# Mutating a minibinder against a VOC domain-containing protein

The target was a VOC domain-containing protein from Pseudomonadota, possibly a single domain of it.

Target sequence: MPTPAPLPPISPAVYYRDPRAALEWLERAFGFGRGIVVYTPDGQVTHAELTHAGGVVMIGGYWAEFVASPPDVGGRNTQSVHVQLATGVDAHCERARQAGADILQEPADQFYGDRTYRARDPEMHVWTFGQHVRDVTPEEAAAQTGLKFEGWS

Starting binder: MILSTYETDKFAAVTYKEDGHYFLEVSFRKNGKYLIYIVEFYSEEIFERNKRKFFMIFKLYAENPDIEDESDLYGML

Here is the predicted structure of the unmutated complex.
Amino acid sequence: MPTPAPLPPISPAVYYRDPRAALEWLERAFGFGRGIVVYTPDGQVTHAELTHAGGVVMIGGYWAEFVASPPDVGGRNTQSVHVQLATGVDAHCERARQAGADILQEPADQFYGDRTYRARDPEMHVWTFGQHVRDVTPEEAAAQTGLKFEGWS
Amino acid sequence: MILSTYETDKFAAVTYKEDGHYFLEVSFRKNGKYLIYIVEFYSEEIFERNKRKFFMIFKLYAENPDIEDESDLYGML
Repeated sequence: MPTPAPLPPISPAVYYRDPRAALEWLERAFGFGRGIVVYTPDGQVTHAELTHAGGVVMIGGYWAEFVASPPDVGGRNTQSVHVQLATGVDAHCERARQAGADILQEPADQFYGDRTYRARDPEMHVWTFGQHVRDVTPEEAAAQTGLKFEGWS
Repeated sequence: MILSTYETDKFAAVTYKEDGHYFLEVSFRKNGKYLIYIVEFYSEEIFERNKRKFFMIFKLYAENPDIEDESDLYGML
């Protein structure tokens, strides 16, 4: 009987005023899978674990005074989550937009060879989605950044 | 389909499979209330990897009088 694969070494936790609504929205908008959902006696969600490509994002509610969602801290984020997509970053953004995400930054190619977009979810948590779209040569990096071309290999 | 049951005078747990998903349902009396928590696992692999952790967390909450508040339970999840 094979040993289960180890859990991811890092799993961010994102806190929401309404974790159940967040879980449902994040699945619909960003295409996360569900891994674990913990239901309270009254049928609310207190903890969830969303999956993507072997990684896990944890979803929680207001269980302690030191956690909050952006609406309760002036709309600011003290962290954000980056999600790497294998393909389809433009379609992913359109899916998110159609679900009501606030698109802060449209999909665009970055100088380092990734195409990224940035969005806020309904509780104003910021997410960045990126896709590797090409390998950037030293010449291209120098041209785009103004940095000296070195013997980069 | 019921996979396992566990019962003491203070705590009960049932694991079961339904519609391709796996569940740990726990029930106990805490602070004068009868509470039921349900954990849904979306694959067999996730269930087998995690079921013991959640069982132990809920059992500790149910049976340890020094852990009184739901916020303490949720912080363990």

Every structure and outcome here reflects a computer model's view of the interface, not a laboratory measurement.

## Round 1: R49N

The bottom line on R49N, in the binder's first helix, was essentially unchanged predicted binding. R49 had hydrogen-bonded to the backbone of target A5 and rested against target L7, whereas the shorter asparagine only grazed target P4 and A5. Losing the arginine's contacts cost little, which suggested that they contributed little. The starting design remained the parent, the best design so far.

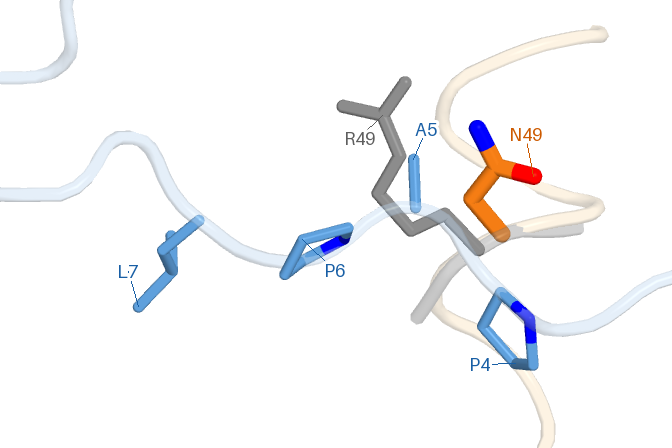
R49N beside target P4, A5, P6 and L7, with the old side chain gray, the new one orange and target residues blue. Dashes in these pictures mark polar contacts in a single prediction; a bond that most other predictions lack is treated as absent in the text.

## Round 2: N50H

Due to N50H, also in the first helix, the modelled interaction was reinforced. Both side chains lay against target I36. A flat histidine ring may have covered that greasy residue better than a small amide, although no new contact confirmed this. N50H was carried forward.

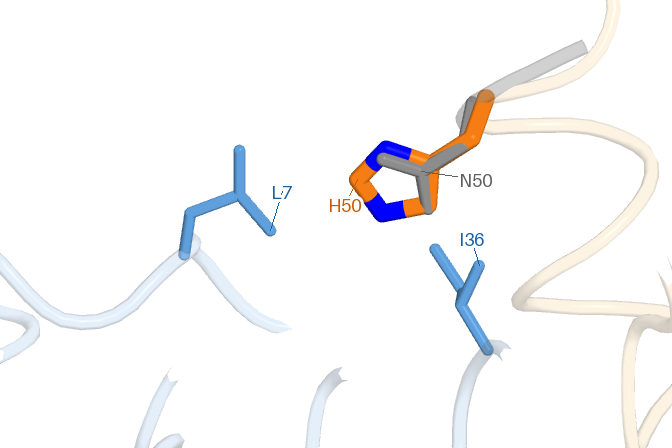
N50H with target L7 and I36.

## Round 3: L35Y, I36V and Y42F

As far as predicted binding went, L35Y, I36V and Y42F together were detrimental. On the binder's fourth strand, L35 had packed against target P41, which tyrosine only brushed; position 36 stayed marginal. In the following loop, F42 kept the backbone hydrogen bond to target G35 and added packing on target V37, but without a hydroxyl it lost the hydrogen bond to target R34. That loss was a plausible cause, though the mutations were not separated. The parent stayed.

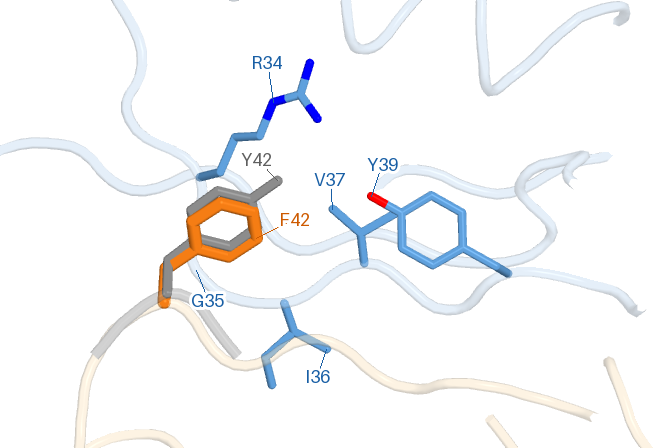
Y42F with target R34, G35, I36, V37 and Y39.

## Round 4: R49E and H50P

R49E and H50P left the binder's predicted hold looser than the parent's. Glutamate gave up the arginine's contacts with target A5 and L7, while proline still touched target I36. Round 1 had shed similar contacts harmlessly, so suspicion fell on the proline, which lacks the backbone NH that helices use for hydrogen bonding. The charge reversal could also have mattered. Neither mutation was kept.

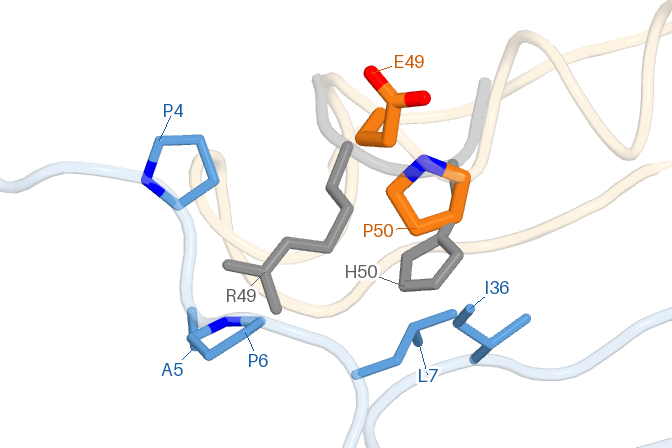
R49E and H50P with target P4 to L7 and I36.

## Round 5: I36V, Y37L and I67L

The verdict on I36V, Y37L and I67L was improved predicted binding. On the fourth strand, V36 now settled against target P41, while binder L35 lost its contact there. L37 only skimmed target Y39 and T40, where the larger tyrosine had packed on target T40 and P41. Loop position 67 had no lasting contact either way.

Smaller side chains may have let the strand sit more comfortably, but no single mutation could be credited. All three entered the parent.

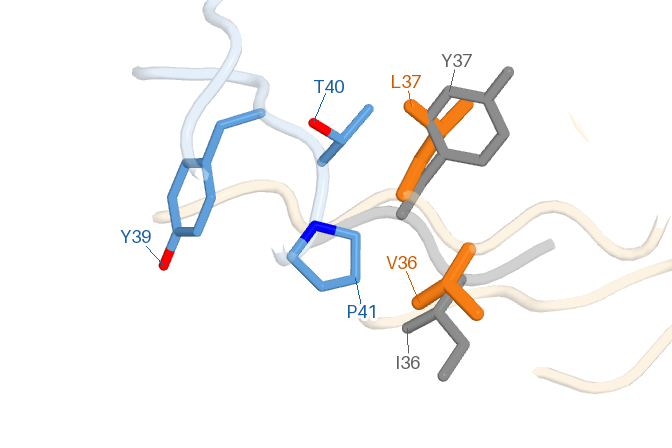
Y37L and I36V with target Y39, T40 and P41.

## Round 6: L37V and F54V

Due to L37V and F54V, the computed interaction was severely undermined. F54, in the first helix, had covered target I36 and V38, and the short valine made no lasting contact. Position 37 remained peripheral, and binder I38 stopped packing on target Y39. Uncovering a hydrophobic patch seemed the likeliest cause, and the pair was discarded.

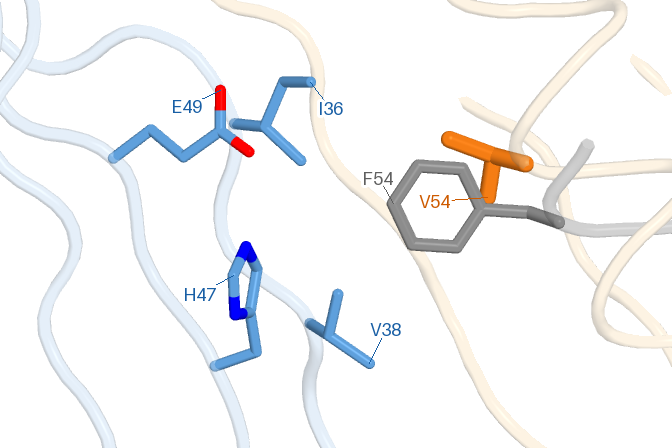
F54V with target I36, V38, H47 and E49.

## Round 7: V36H, L37I and F54H

For predicted binding, V36H, L37I and F54H were strongly detrimental. H54 only grazed target I36 and V38, H36 loosened the contact with target P41, and I37 hardly engaged. Binder I38 again lost its packing on target Y39, although binder Y74 gained a contact with target T40. The smaller, more polar histidine appeared a poor substitute for F54, but both rounds that changed F54 also replaced L37. The parent was retained.

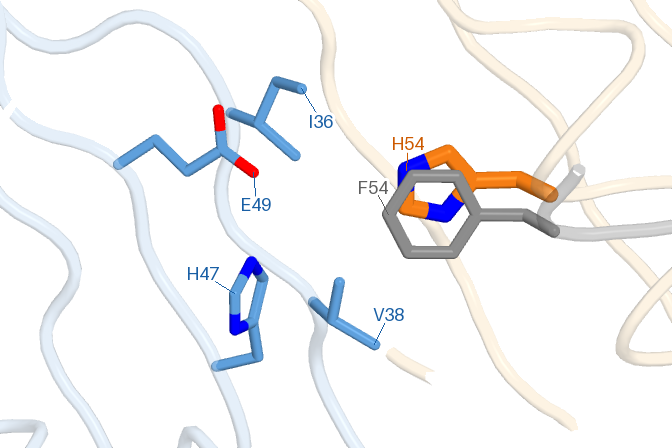
F54H with target I36, V38, H47 and E49.

## Round 8: Y42D

Y42D loosened the binder's modelled grip relative to the parent. Aspartate preserved the backbone hydrogen bond to target G35 and the packing on target R34 and G35, but lost the hydrogen bond to R34 and the contact with target V37. A negative charge near arginine might look attractive, yet aspartate probably lacked the tyrosine's reach. Binder F54 picked up target H47 without rescuing the result, and Y42 stayed.

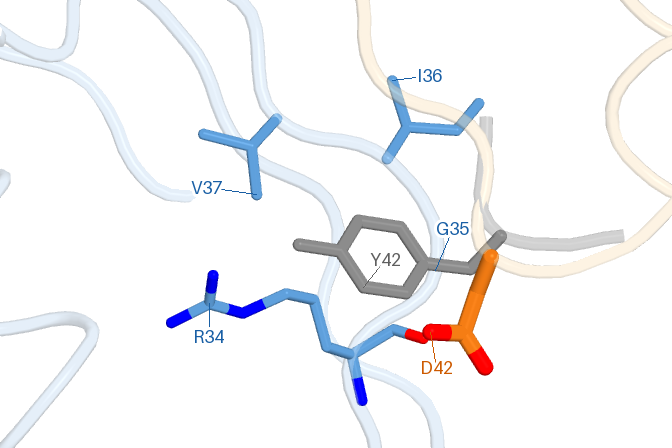
Y42D with target R34, G35, I36 and V37.

## Round 9: Y34F and F58I

The net result of Y34F and F58I was better predicted binding. Binder position 34, on the fourth strand, had no stable target contact before or after, and position 58, in the first helix, lost a faint touch on target V38. Elsewhere, binder L37 gained packing on target V38, and binder F54 on target H47. The mutated residues' own contacts did not explain the gain, which may have come from a small shift within the binder. Both mutations were adopted.

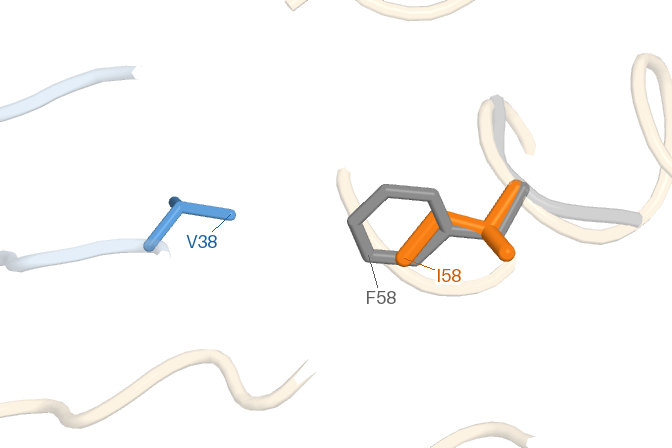
F58I with target V38.

## Round 10: Y74H

With Y74H, in the second helix, the predicted interaction was largely undisturbed. The parent's tyrosine lay against target T46; histidine touched both T46 and W63, and binder R49 gained packing on target A5. This site seemed to accept either ring, and extra contacts brought no evident benefit. The parent kept Y74.

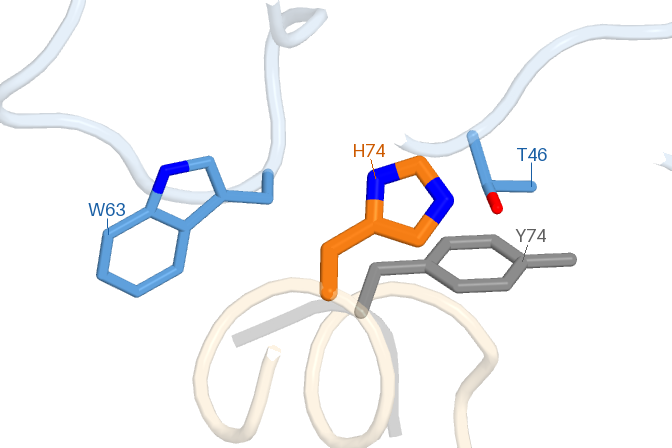
Y74H with target T46 and W63.

## Round 11: E45Y and I46L

As far as modelled binding went, E45Y and I46L in the first helix were neutral. E45 had merely brushed target P4, whereas tyrosine packed against it and hydrogen-bonded to the backbone of target A5. Leucine covered target G35 and I36 as isoleucine had, while binder L37 lost its packing on target V38. As in round 1, contacts near the target's N-terminus appeared to count for little. Neither mutation was retained.

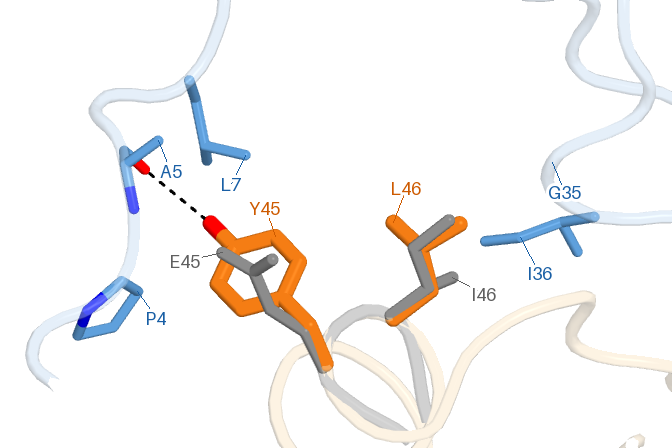
I46L and E45Y with target P4, A5, L7, G35 and I36.

## Round 12: L35Y, R52N and I58F

L35Y, R52N and I58F left the predicted hold far looser than the parent's. Neither strand position 35 nor helix position 52 engaged the target before or after. The restored F58 grazed target V38, and binder L37 stopped packing there. These modest changes did not account for so large a decline; an effect on the binder's own fold was one possibility. The set was dropped.

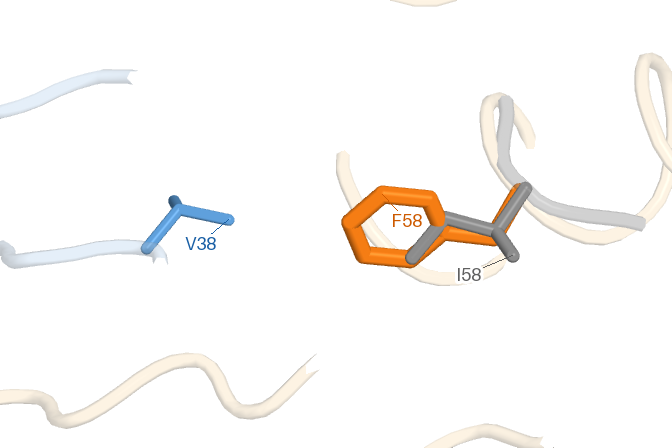
I58F with target V38.

## Round 13: Y42H and R49H

The bottom line on Y42H and R49H was poorer predicted binding. Like aspartate, H42 lost the hydrogen bond to target R34 and the contact with target V37. Position 49 moved from target L7 to A5 and P6. Along the binder's strand, L37 and I38 lost packing on target V38 and Y39 respectively, while E40 gained some on Y39. The pattern again pointed to the missing tyrosine, though R49H may have contributed. The parent stood.

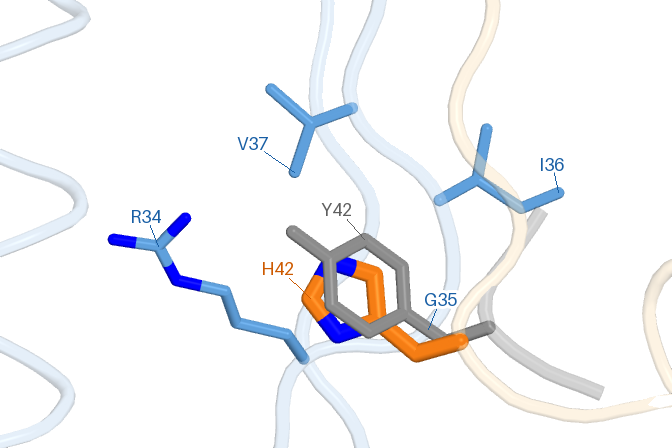
Y42H with target R34, G35, I36 and V37.

## Round 14: D19G

After D19G, the computed interaction was about the same. Neither aspartate nor the more flexible glycine made a lasting target contact from this binder loop. A contact appeared elsewhere, between binder S71 and target W63, without a clear benefit. D19G was not carried forward.

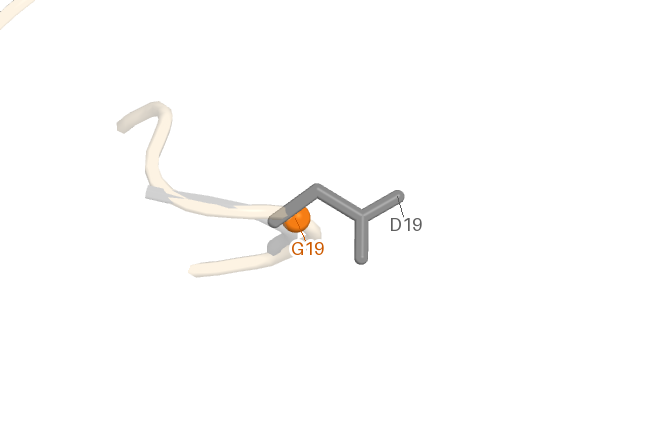
D19G, with no target residue near enough to be drawn.

## Round 15: E68S

In terms of expected binding, E68S was neutral. This binder loop position did not engage the target with either side chain, so removing its negative charge presumably left the interface alone. The parent kept E68.

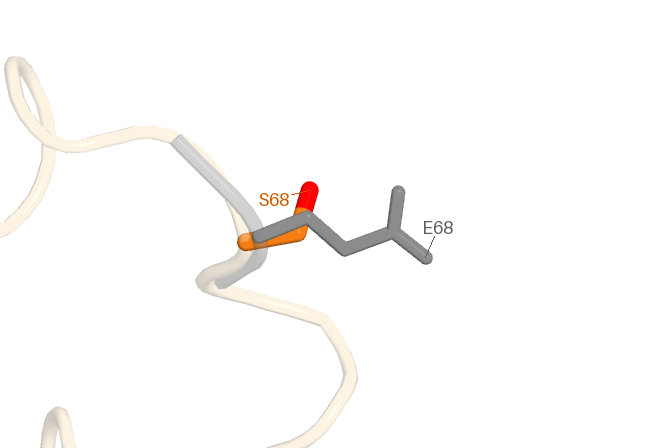
E68S, with no target residue within drawing range.

## Round 16: M56E and I58F

M56E and I58F, both in the first helix, left the predicted hold tighter than the parent's. Position 56 made no stable target contact as either residue, and F58 regained its light touch on target V38. Binder R49 gained packing on target A5 and binder S71 on target W63, while binder L37 lost its packing on target V38.

These contacts offered no clear explanation. Improvements had now accompanied both removing and restoring F58, so the partner mutations or the context may have mattered more. Both changes joined the parent.

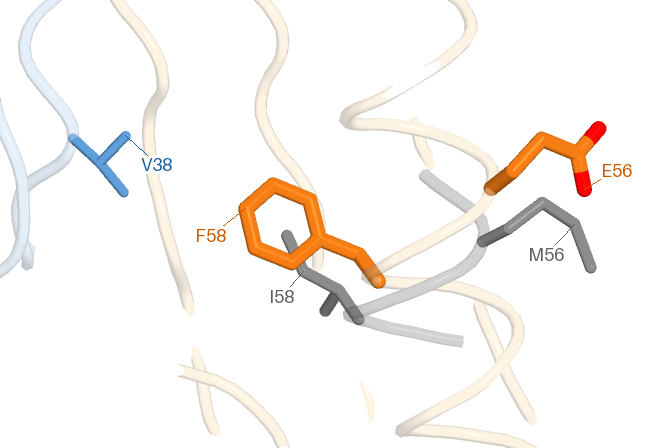
I58F and M56E with target V38.

## Round 17: H50N

The upshot of H50N was little change in predicted binding. Asparagine lay against target I36 as histidine had, although binder E40 lost its hydrogen bond to target Y39. Reversing round 2 thus cost nothing evident, suggesting that histidine's advantage depended on the surrounding sequence. The parent kept H50.

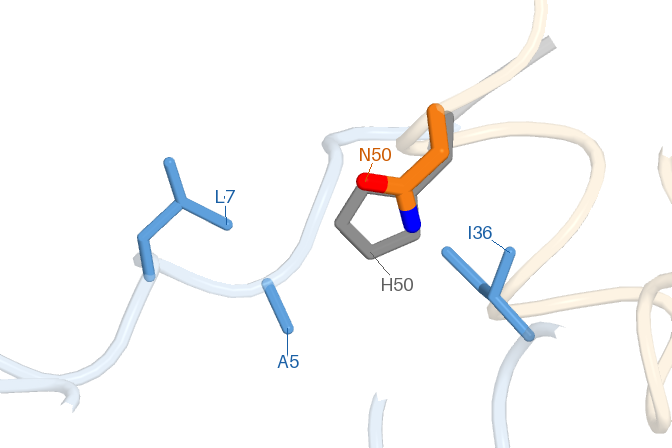
H50N with target A5, L7 and I36.

## The resulting design

The best design came from round 16 and was predicted to bind far better than the start, with a confidently modelled interface. It carried Y34F, I36V, Y37L, N50H, M56E and I67L; position 58 had returned to phenylalanine.

Final sequence: MILSTYETDKFAAVTYKEDGHYFLEVSFRKNGKFLVLIVEFYSEEIFERHKRKFFEIFKLYAENPDLEDESDLYGML

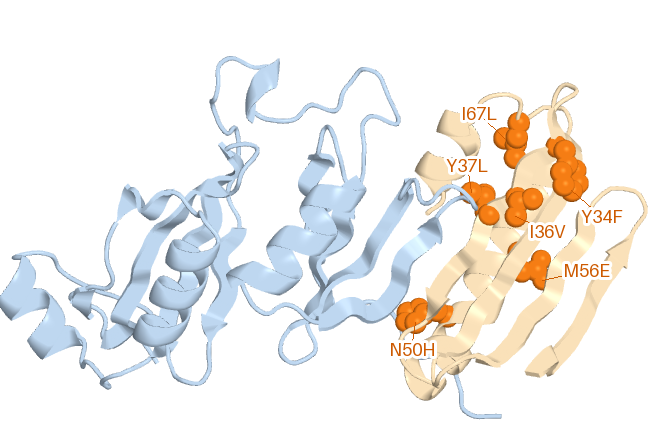
The final complex, with the target pale blue, the binder pale orange and side chains that differ from the start as orange spheres.

## What this target wants from a binder

The predictions favored a binder strand paired with the target's, with backbone hydrogen bonds from binder I38, E40 and Y42 to target Y39, V37 and G35 respectively. Alongside it, hydrophobic binder residues V39, F41, I46 and F54 covered target I36 and V38.

The clearest preference was tyrosine at binder position 42, whose ring could pack while its hydroxyl reached target R34. Every variant replacing it fared worse, though only Y42D did so in isolation. A large nonpolar ring also seemed favored at binder position 54, and the aliphatic V36 and L37 were part of an improvement. Binder positions 46, 49, 50 and 74 were more forgiving, tolerating leucine, asparagine, asparagine and histidine respectively in at least one setting.

The predictions argued against small or polar replacements for F54 and, less directly, against proline in the first helix or L35Y, all tested only in combinations. Extra contacts with the target's N-terminus or W63 were not enough alone, while some predicted gains came with mutations that scarcely touched the target.